A lysine on a helix of the target, a DUF4845 domain-containing protein from Gemmatimonadota, met three side chains of the starting nanobody at once: two lay against it and a third paired with its charge.

Target sequence: MVTHRGTRWRNRRGMTRIGCLFGLLLFVTGVYYGVNIGSVYMRYWRLVDEMRGQAKVAPGIDDDAIRRRLLHKIEDLGLPEEARKLSINRTYRPREIRINTTYRDTLVLPFFKYIITFNPEAKQPL

Starting nanobody: EVQLVESGGGLVQAGGSLRLSCVASGIITDDNVLAWYRQPPGNERDWVATIYKGDTYYADSVKGRFTVSRDNAKNTLYLQMNSLEPEDTATYYCWDSDRKIWGQGTLVTVSS

Folding the sequences together gives this model.
């Protein structure tokens, strides 16, 4: 009677250890890439949030105050110098403020280096 | 969907006072940026006042006469209008800057 239920390659402990190691490697790799990618987008979202905050109170403050606050935030986040070129436009038709900039941020991963262009913008009525 | 409902508008004589209320159907916290705007008859909507945390901001035309405040427990924004002038006649709107929603407006008429 030949072995009906099993073969050597069906050893659950061997397959479980290989699967566990592979799963752990995928998990660690995913966390590492997620942290690096997340930091680049976190800086973008934090700048967008600050721009939105300034736009919300814009009727009561001048453009110089907005610019100073945003430049301080850009420095705090460690963003590229090109993000400092802020465009602050107040229009009357429609009556609104638009704050925007463009910058390139570098995503550095163990085997990859990518440049991502961001265009943060905030718009609110005046 | 959150809604803003203004109330308290009406007819008042010059030099009088009026208090507007704006009730939100959603939760209001100190982190919310809330504002009052007004639209005079035949004119564009003008900014009146903004409140954010402990800070208040006022248009030059209303500074010293109007006071904006809020009660987070009641989800309500207030505008106390004193020393009203005929030029203050307008439809007053509540604005939630975070949710980007307008109220329906309440008409304030100031007679000379």
């Amino acid at each position: 009677m030949v072995t009906h239920r099993g073969t050597r390659w069906r050893n659950r402990r061997g397959m479980t250890r290989i699967g566990c190691l592979f799963g752990l490697l995928l998990f660690v790799t995913g966390v590492y890439y997620g942290v690096n990618i997340g930091s680049v987008y976190m800086r973008y979202w934090r700048l967008v949030d600050e721009m939105r905050g300034q736009a919300k109170v814009a009727p009561g403050i001048d453009d110089d105050a907005i610019r100073r606050r945003l430049l301080h935030k850009i420095e705090d986040l460690g963003l590229p110098e090109e993000a400092r070129k802020l465009s602050i436009n107040r229009t009357y038709r429609p009556r609104e403020i638009r704050i925007n900039t463009t910058y390139r941020d570098t995503l550095v991963l163990p085997f990859f280096k990518y440049i991502i262009t961001f265009n943060p913008e905030a718009k609110q009525p005046l | 969907e959150v809604q803003l409902v203004e109330s308290g508008g009406g007819l008042v004589q010059a030099g009088g006072s009026l208090r507007l209320s704006c009730v939100a159907s959603g939760i209001i916290t100190d982190d919310n940026v809330l504002a009052w705007y007004r639209q005079p008859p035949g004119n564009e909507r003008d900014w009146v006042a903004t409140i954010y945390k402990g800070d208040t901001y006022y248009a030059d035309s209303v500074k010293g006469r109007f006071t904006v405040s809020r009660d987070n427990a009641k989800n309500t924004l207030y505008l106390q209008m004193n020393s009203l002038e005929p030029e203050d006649t307008a439809t007053y709107y509540c604005w939630d800057s975070d949710r980007k929603i307008w109220g329906q407006g309440t008409l304030v008429t100031v007679s000379s």

That residue was target Lys56. Beside it, target Val57, Pro59, Gly60 and Ile61 offered a nonpolar surface, while a strand bearing target Lys123, Gln124 and Pro125 offered hydrogen bonds. Numbering runs sequentially along each chain, not by an antibody scheme, and all mutations were in the binder. Each variant was compared with the baseline, the best design up to that point. All structures and binding effects here were computed, not measured.

## Variant 1

Ser97→Tyr enlarged a CDR3 residue that lay against target Lys56 and made a backbone hydrogen bond to target Gln124. The variant ranked worse. It could not be placed reliably on the target, so crowding by the ring is only a possible explanation.

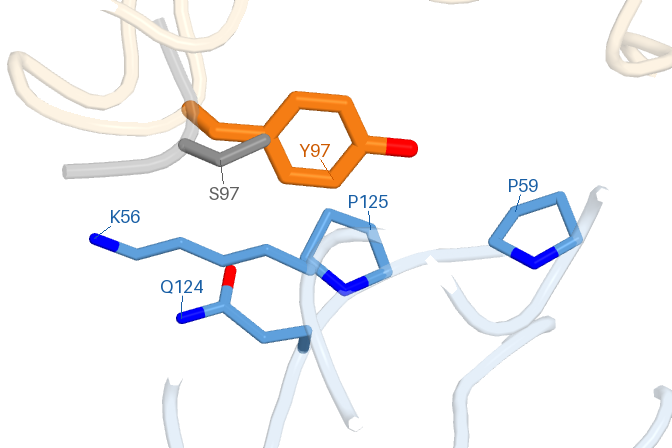
Ser97→Tyr, with the old side chain gray, the new one orange, and target Lys56, Pro59, Gln124 and Pro125 blue. The close-ups each come from a single predicted structure, whose polar contacts are dashed; the text goes by what most predictions agree on, which may be fewer bonds.

## Variant 2

In CDR2, Tyr57→Val removed a ring that covered target Val57, Gly60 and Ile61. This design ranked far lower and had no dependable binding geometry. Valine, though nonpolar, was probably too short to span that patch.

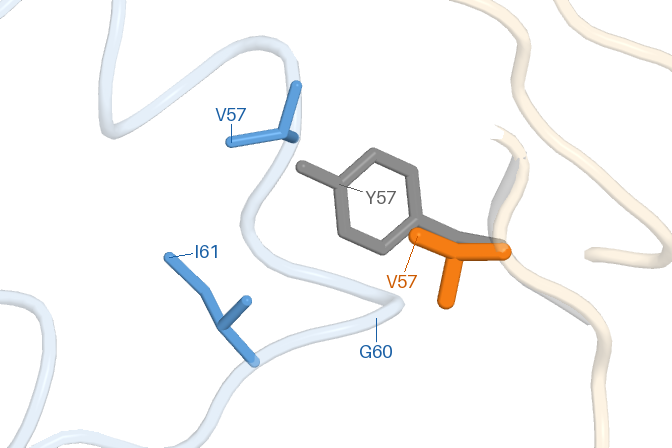
Tyr57→Val, overlaid on the baseline pose, beside target Val57, Gly60 and Ile61.

## Variant 3

Tyr57→Arg + Ser97→Trp + Asp98→Glu changed that same ring, the serine beside target Lys56 and Gln124, and the aspartate salt-bridged to that lysine. Together they were expected to hurt badly. No trustworthy complex emerged, and the loss could not be assigned to one mutation.

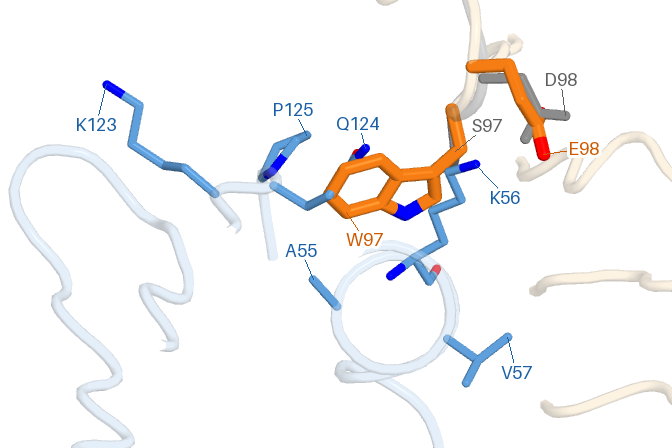
Ser97→Trp + Asp98→Glu, overlaid on the baseline pose, near target Lys56, Gln124 and Pro125.

## Variant 4

Val33→Lys + Trp95→Asn + Asp98→Trp replaced two partners of target Lys56 and the tryptophan resting on target Pro125. The result ranked far worse, with its placement uncertain. Adding a positive charge near the target lysine while removing its acidic partner may have contributed, as may uncovering the proline.

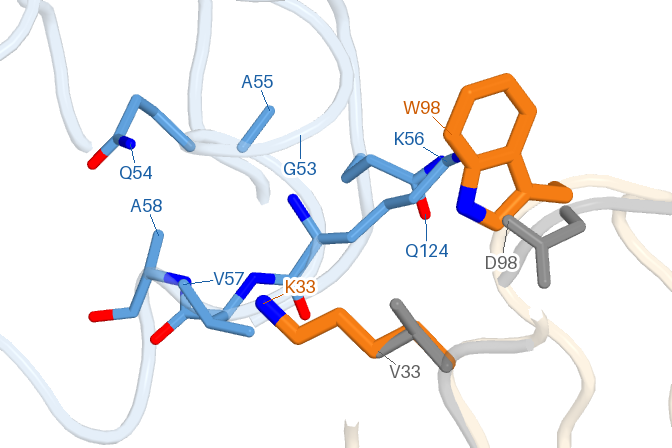
Val33→Lys + Asp98→Trp, superimposed on the baseline pose, near target Gly53, Lys56, Val57 and Gln124.

## Variant 5

Tyr57→Ser kept a hydroxyl but gave up the ring over target Val57, Gly60 and Ile61. The modelled interaction became much weaker, and no clear pose was found. Taken with the valine result, this suggested that the patch needed a broad side chain.

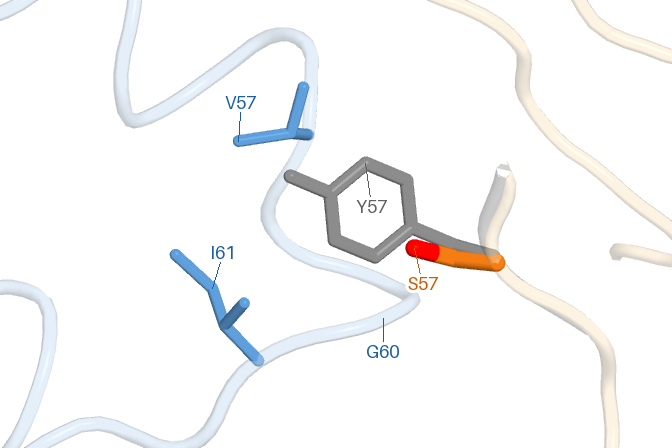
Tyr57→Ser, laid over the baseline pose, with target Val57, Gly60 and Ile61.

## Variant 6

Ile28→Leu + Trp95→Tyr + Lys100→Tyr altered a CDR1 residue with no lasting target contact, the ring on target Pro125, and a lysine hydrogen-bonded to the backbone of target Lys123. The modelled interface improved, and all three mutations entered the baseline.

Both tyrosines preserved the earlier contacts and added hydrogen bonds to target Gln124, against which binder Tyr100 also packed. Elsewhere, binder Glu44 gained a salt bridge to target Arg93. Rings tipped with hydroxyls plausibly suited a strand offering both packing surface and polar groups, although no mutation was tested alone.

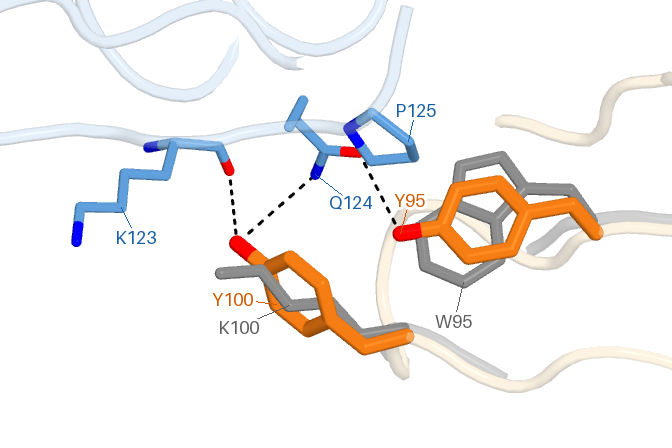
Trp95→Tyr + Lys100→Tyr beside target Lys123, Gln124 and Pro125.

## Variant 7

Tyr95→Arg + Ser97→Thr exchanged the new partner of target Gln124 and Pro125 and added a methyl group beside target Lys56. The pair ranked far lower, without a reliable pose. Losing the ring or branching the small side chain could each have been responsible.

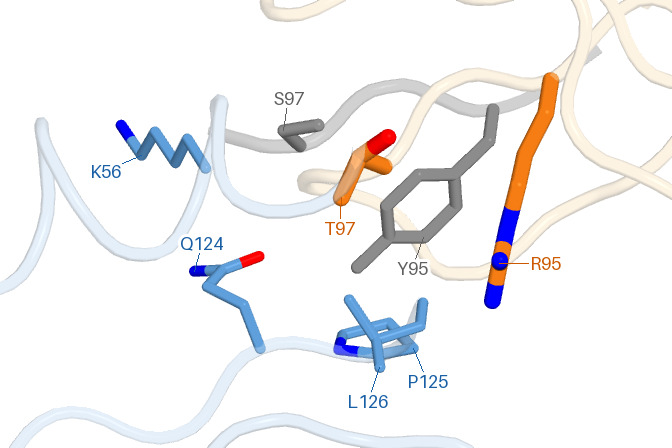
Tyr95→Arg + Ser97→Thr with target Lys56, Gln124, Pro125 and Leu126.

## Variant 8

Thr56→Ile changed a CDR2 residue that had no consistent contact with the target. It ranked higher and was carried forward. The isoleucine made no steady contact either, but binder Tyr52 recovered the packing on target Val57 seen in the starting design. An indirect effect on the loop was possible, though the contacts did not establish it.

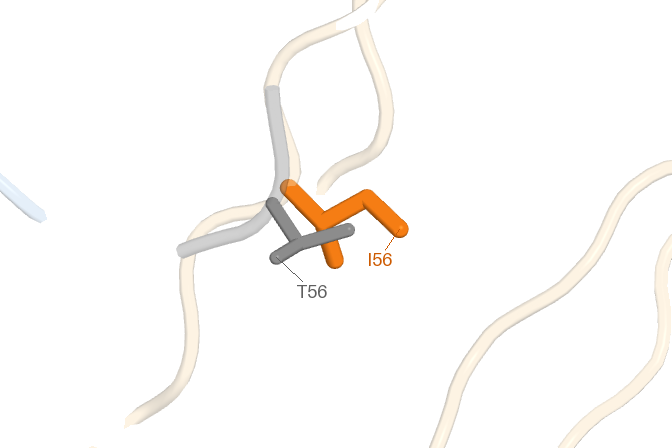
Thr56→Ile, with no target residue near enough to be drawn.

## Variant 9

Tyr95→Asp + Ser97→Asp put two acids where the binder had touched target Lys56, Gln124 and Pro125. The modelled interaction weakened sharply, and the binding geometry was uncertain. Carboxylates are costly to strip of water, and the nearby lysine may not have compensated for that or for the missing ring.

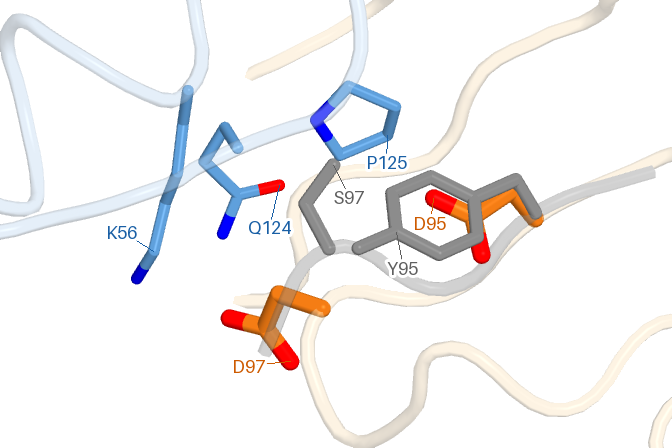
Tyr95→Asp + Ser97→Asp, overlaid on the baseline pose, near target Lys56, Gln124 and Pro125.

## Variant 10

Tyr52→Pro + Ser97→Ile + Asp98→Ser replaced a ring on target Val57 and both CDR3 partners of target Lys56. This combination ranked far worse and gave no convincing complex. Lost packing, added bulk and the missing charge were all plausible causes.

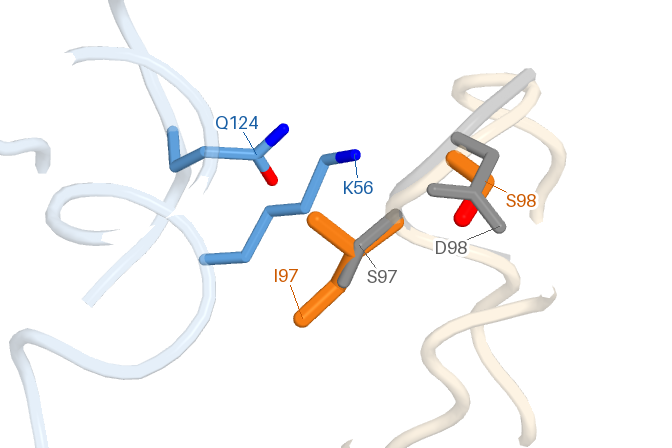
Ser97→Ile + Asp98→Ser, superimposed on the baseline pose, beside target Lys56 and Gln124.

## Variant 11

In CDR1, Asp30→Pro + Val33→Ala changed a residue without a steady target partner and trimmed one that touched target Lys56. The modelled interaction got stronger, making this the new baseline.

Binder Ala33 still met the lysine, and binder Tyr52 now reached target Gly53 and Lys56 as well. The smaller side chain may have let that ring settle against the helix. Binder Pro30 made no lasting contact but could have stiffened the loop, so the credit belonged to the pair.

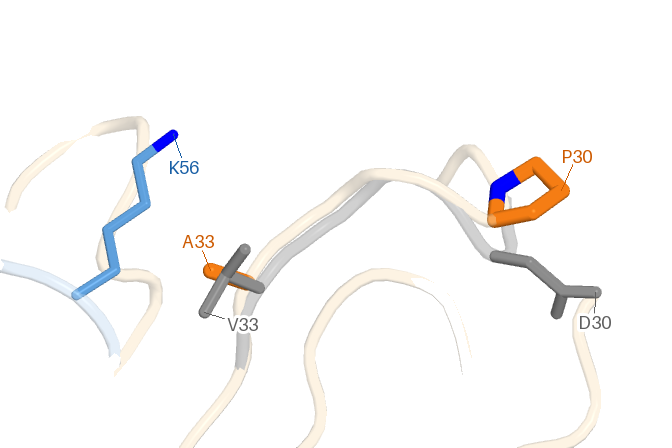
Asp30→Pro + Val33→Ala with target Lys56.

## Variant 12

Ser97→Asp, now alone, put a charge on the residue adjoining target Lys56 and Gln124. The modelled interface deteriorated severely. The aspartate touched the lysine without forming a salt bridge, and the backbone hydrogen bond to target Gln124 disappeared. Binder Tyr37, Tyr95 and Tyr100 each lost a contact with the strand too, suggesting that one poor fit had unsettled its neighbours.

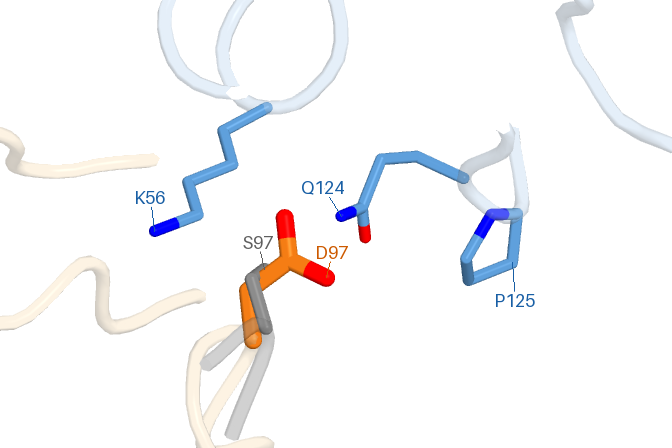
Ser97→Asp among target Lys56, Gln124 and Pro125.

## Variant 13

Ala33→Val + Tyr95→Trp + Tyr100→Lys restored three starting residues at positions touching target Lys56 and the target strand. The variant ranked far lower. Valine and tryptophan still packed, but the tyrosines' hydrogen bonds were gone and binder Lys100 only grazed the strand. Binder Tyr52 lost target Gly53 and Lys56, and binder Tyr37 stopped packing against target Pro125. This supported the value of the three replaced residues as a group.

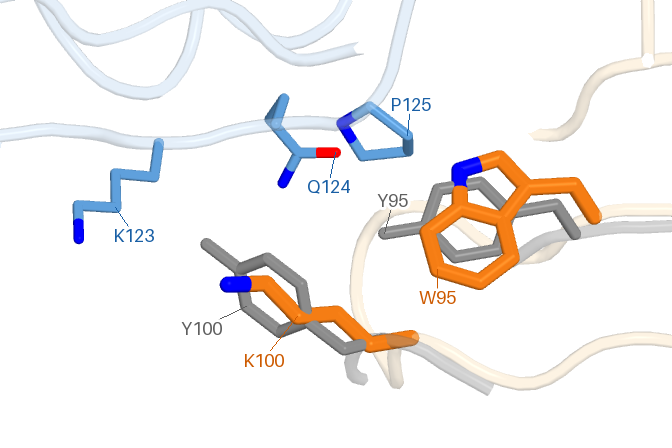
Tyr95→Trp + Tyr100→Lys beside target Lys123, Gln124 and Pro125.

## Variant 14

Ser97→Ile placed a branched, nonpolar group where serine had met target Lys56 and Gln124. It was expected to hurt greatly. Contact with the lysine survived, but binder positions 37, 95 and 97 all lost hydrogen bonds to the strand. Since aromatic, acidic and aliphatic replacements had each fared poorly, limited room seemed the likeliest common cause.

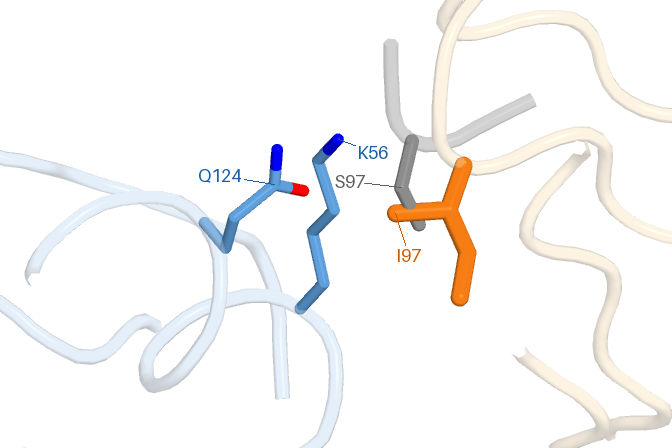
Ser97→Ile next to target Lys56 and Gln124.

## Variant 15

Tyr95→Gln + Asp98→Gln substituted neutral amides for the ring at target Gln124 and Pro125 and the acid at target Lys56. The design ranked far worse and could not be positioned with confidence. Glutamine can form hydrogen bonds, but presumably could not stand in for an aromatic face, a negative charge, or both.

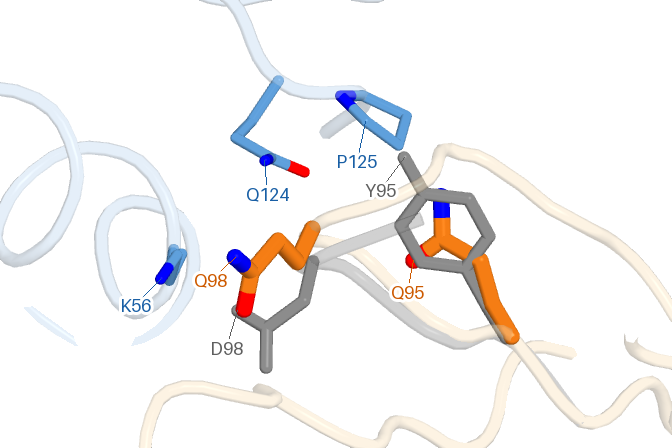
Tyr95→Gln + Asp98→Gln, laid over the baseline pose, with target Lys56, Gln124 and Pro125.

## Variant 16

Thr50→Val + Ser97→Tyr changed a CDR2 residue that brushed target Lys56 and Val57, along with the serine between the target's helix and strand. A much weaker modelled interaction followed.

Binder Val50 only skimmed the lysine. Binder Tyr97 kept the backbone hydrogen bond and packed against target Lys56, Gln124 and Pro125, yet binder Tyr100 lost both its hydrogen bonds. The added ring may have gained its contacts at a neighbour's expense, though the valine's role was not isolated.

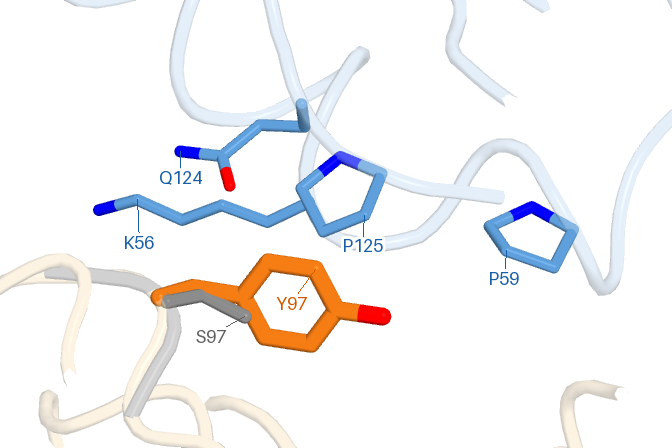
Ser97→Tyr with target Lys56, Pro59, Gln124 and Pro125.

## Variant 17

Asp98→Glu lengthened the acid paired with target Lys56 by one carbon. The ranking was essentially unchanged, and the baseline kept aspartate. Glutamate formed the same salt bridge, suggesting that the flexible lysine could accommodate either reach.

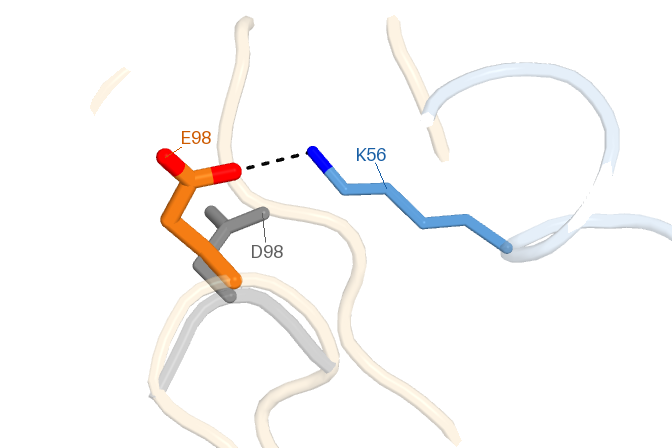
Asp98→Glu beside target Lys56.

## Variant 18

Tyr100→Asp removed a side chain that lay on target Gln124 and hydrogen-bonded to both it and the backbone of target Lys123. The modelled interface deteriorated. Aspartate found no steady partner, while binder Tyr37 lost its packing on target Pro125 and binder Tyr95 its hydrogen bond to target Gln124. The long aromatic residue had probably helped hold this whole edge in place.

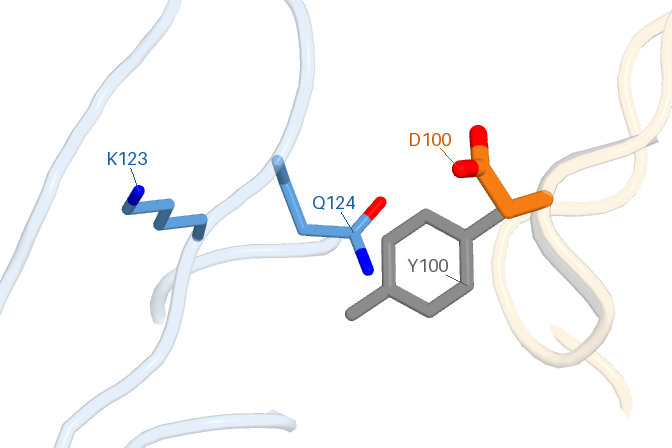
Tyr100→Asp near target Lys123 and Gln124.

## Variant 19

Ala33→Glu + Tyr57→Ala replaced the methyl group against target Lys56 with an acid and removed the ring on target Val57 and Ile61. The variant ranked far lower, with no dependable pose. That matched the earlier losses at binder position 57, although a poorly fitting glutamate could also have contributed.

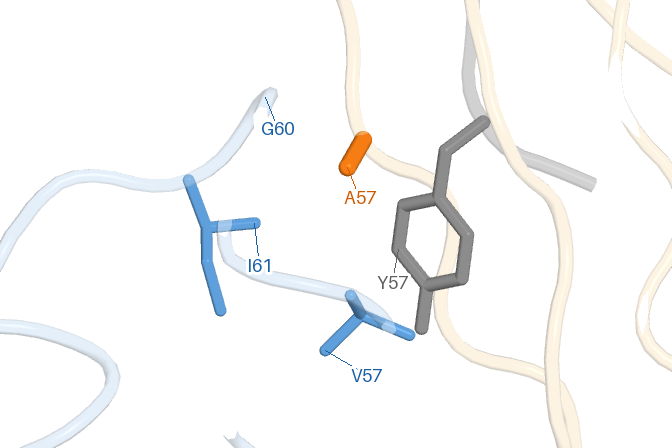
Tyr57→Ala with target Val57, Gly60 and Ile61.

## What the predictions favored

The best design overall was variant 11: EVQLVESGGGLVQAGGSLRLSCVASGILTPDNALAWYRQPPGNERDWVATIYKGDIYYADSVKGRFTVSRDNAKNTLYLQMNSLEPEDTATYYCYDSDRYIWGQGTLVTVSS

It carried Ile28→Leu + Asp30→Pro + Val33→Ala + Thr56→Ile + Trp95→Tyr + Lys100→Tyr and ranked far better than the start. Its interface was predicted with moderate confidence.

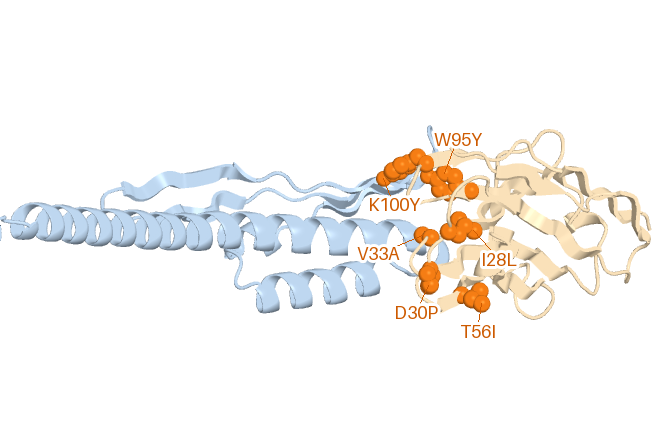
The final complex, with the target pale blue, the binder pale orange, and side chains differing from the start as orange spheres.

Along the target strand, the predictions favored tyrosines at binder positions 95 and 100, combining packing with hydrogen bonds to target Gln124. Around target Lys56, they favored an acid of either length at binder position 98 and alanine at 33, introduced together with proline at 30. Binder Tyr52 and Tyr57 supplied broad rings for the surface around target Val57, and isoleucine at binder position 56 appeared to help indirectly. The framework contributed contacts that were never varied, including binder Tyr37 and Trp102 on target Pro125 and binder Trp47 on target Pro59 and Gly60.

The predictions argued against replacing the binder's rings at positions 57, 95 and 100 with small or charged residues. Designs lacking the acid at 98 also ranked far lower, though all carried other mutations. At binder position 97, every variant with something larger than serine ranked lower, so the preferred arrangement was a small residue between helix and strand, leaving room for the surrounding tyrosines to make their hydrogen bonds.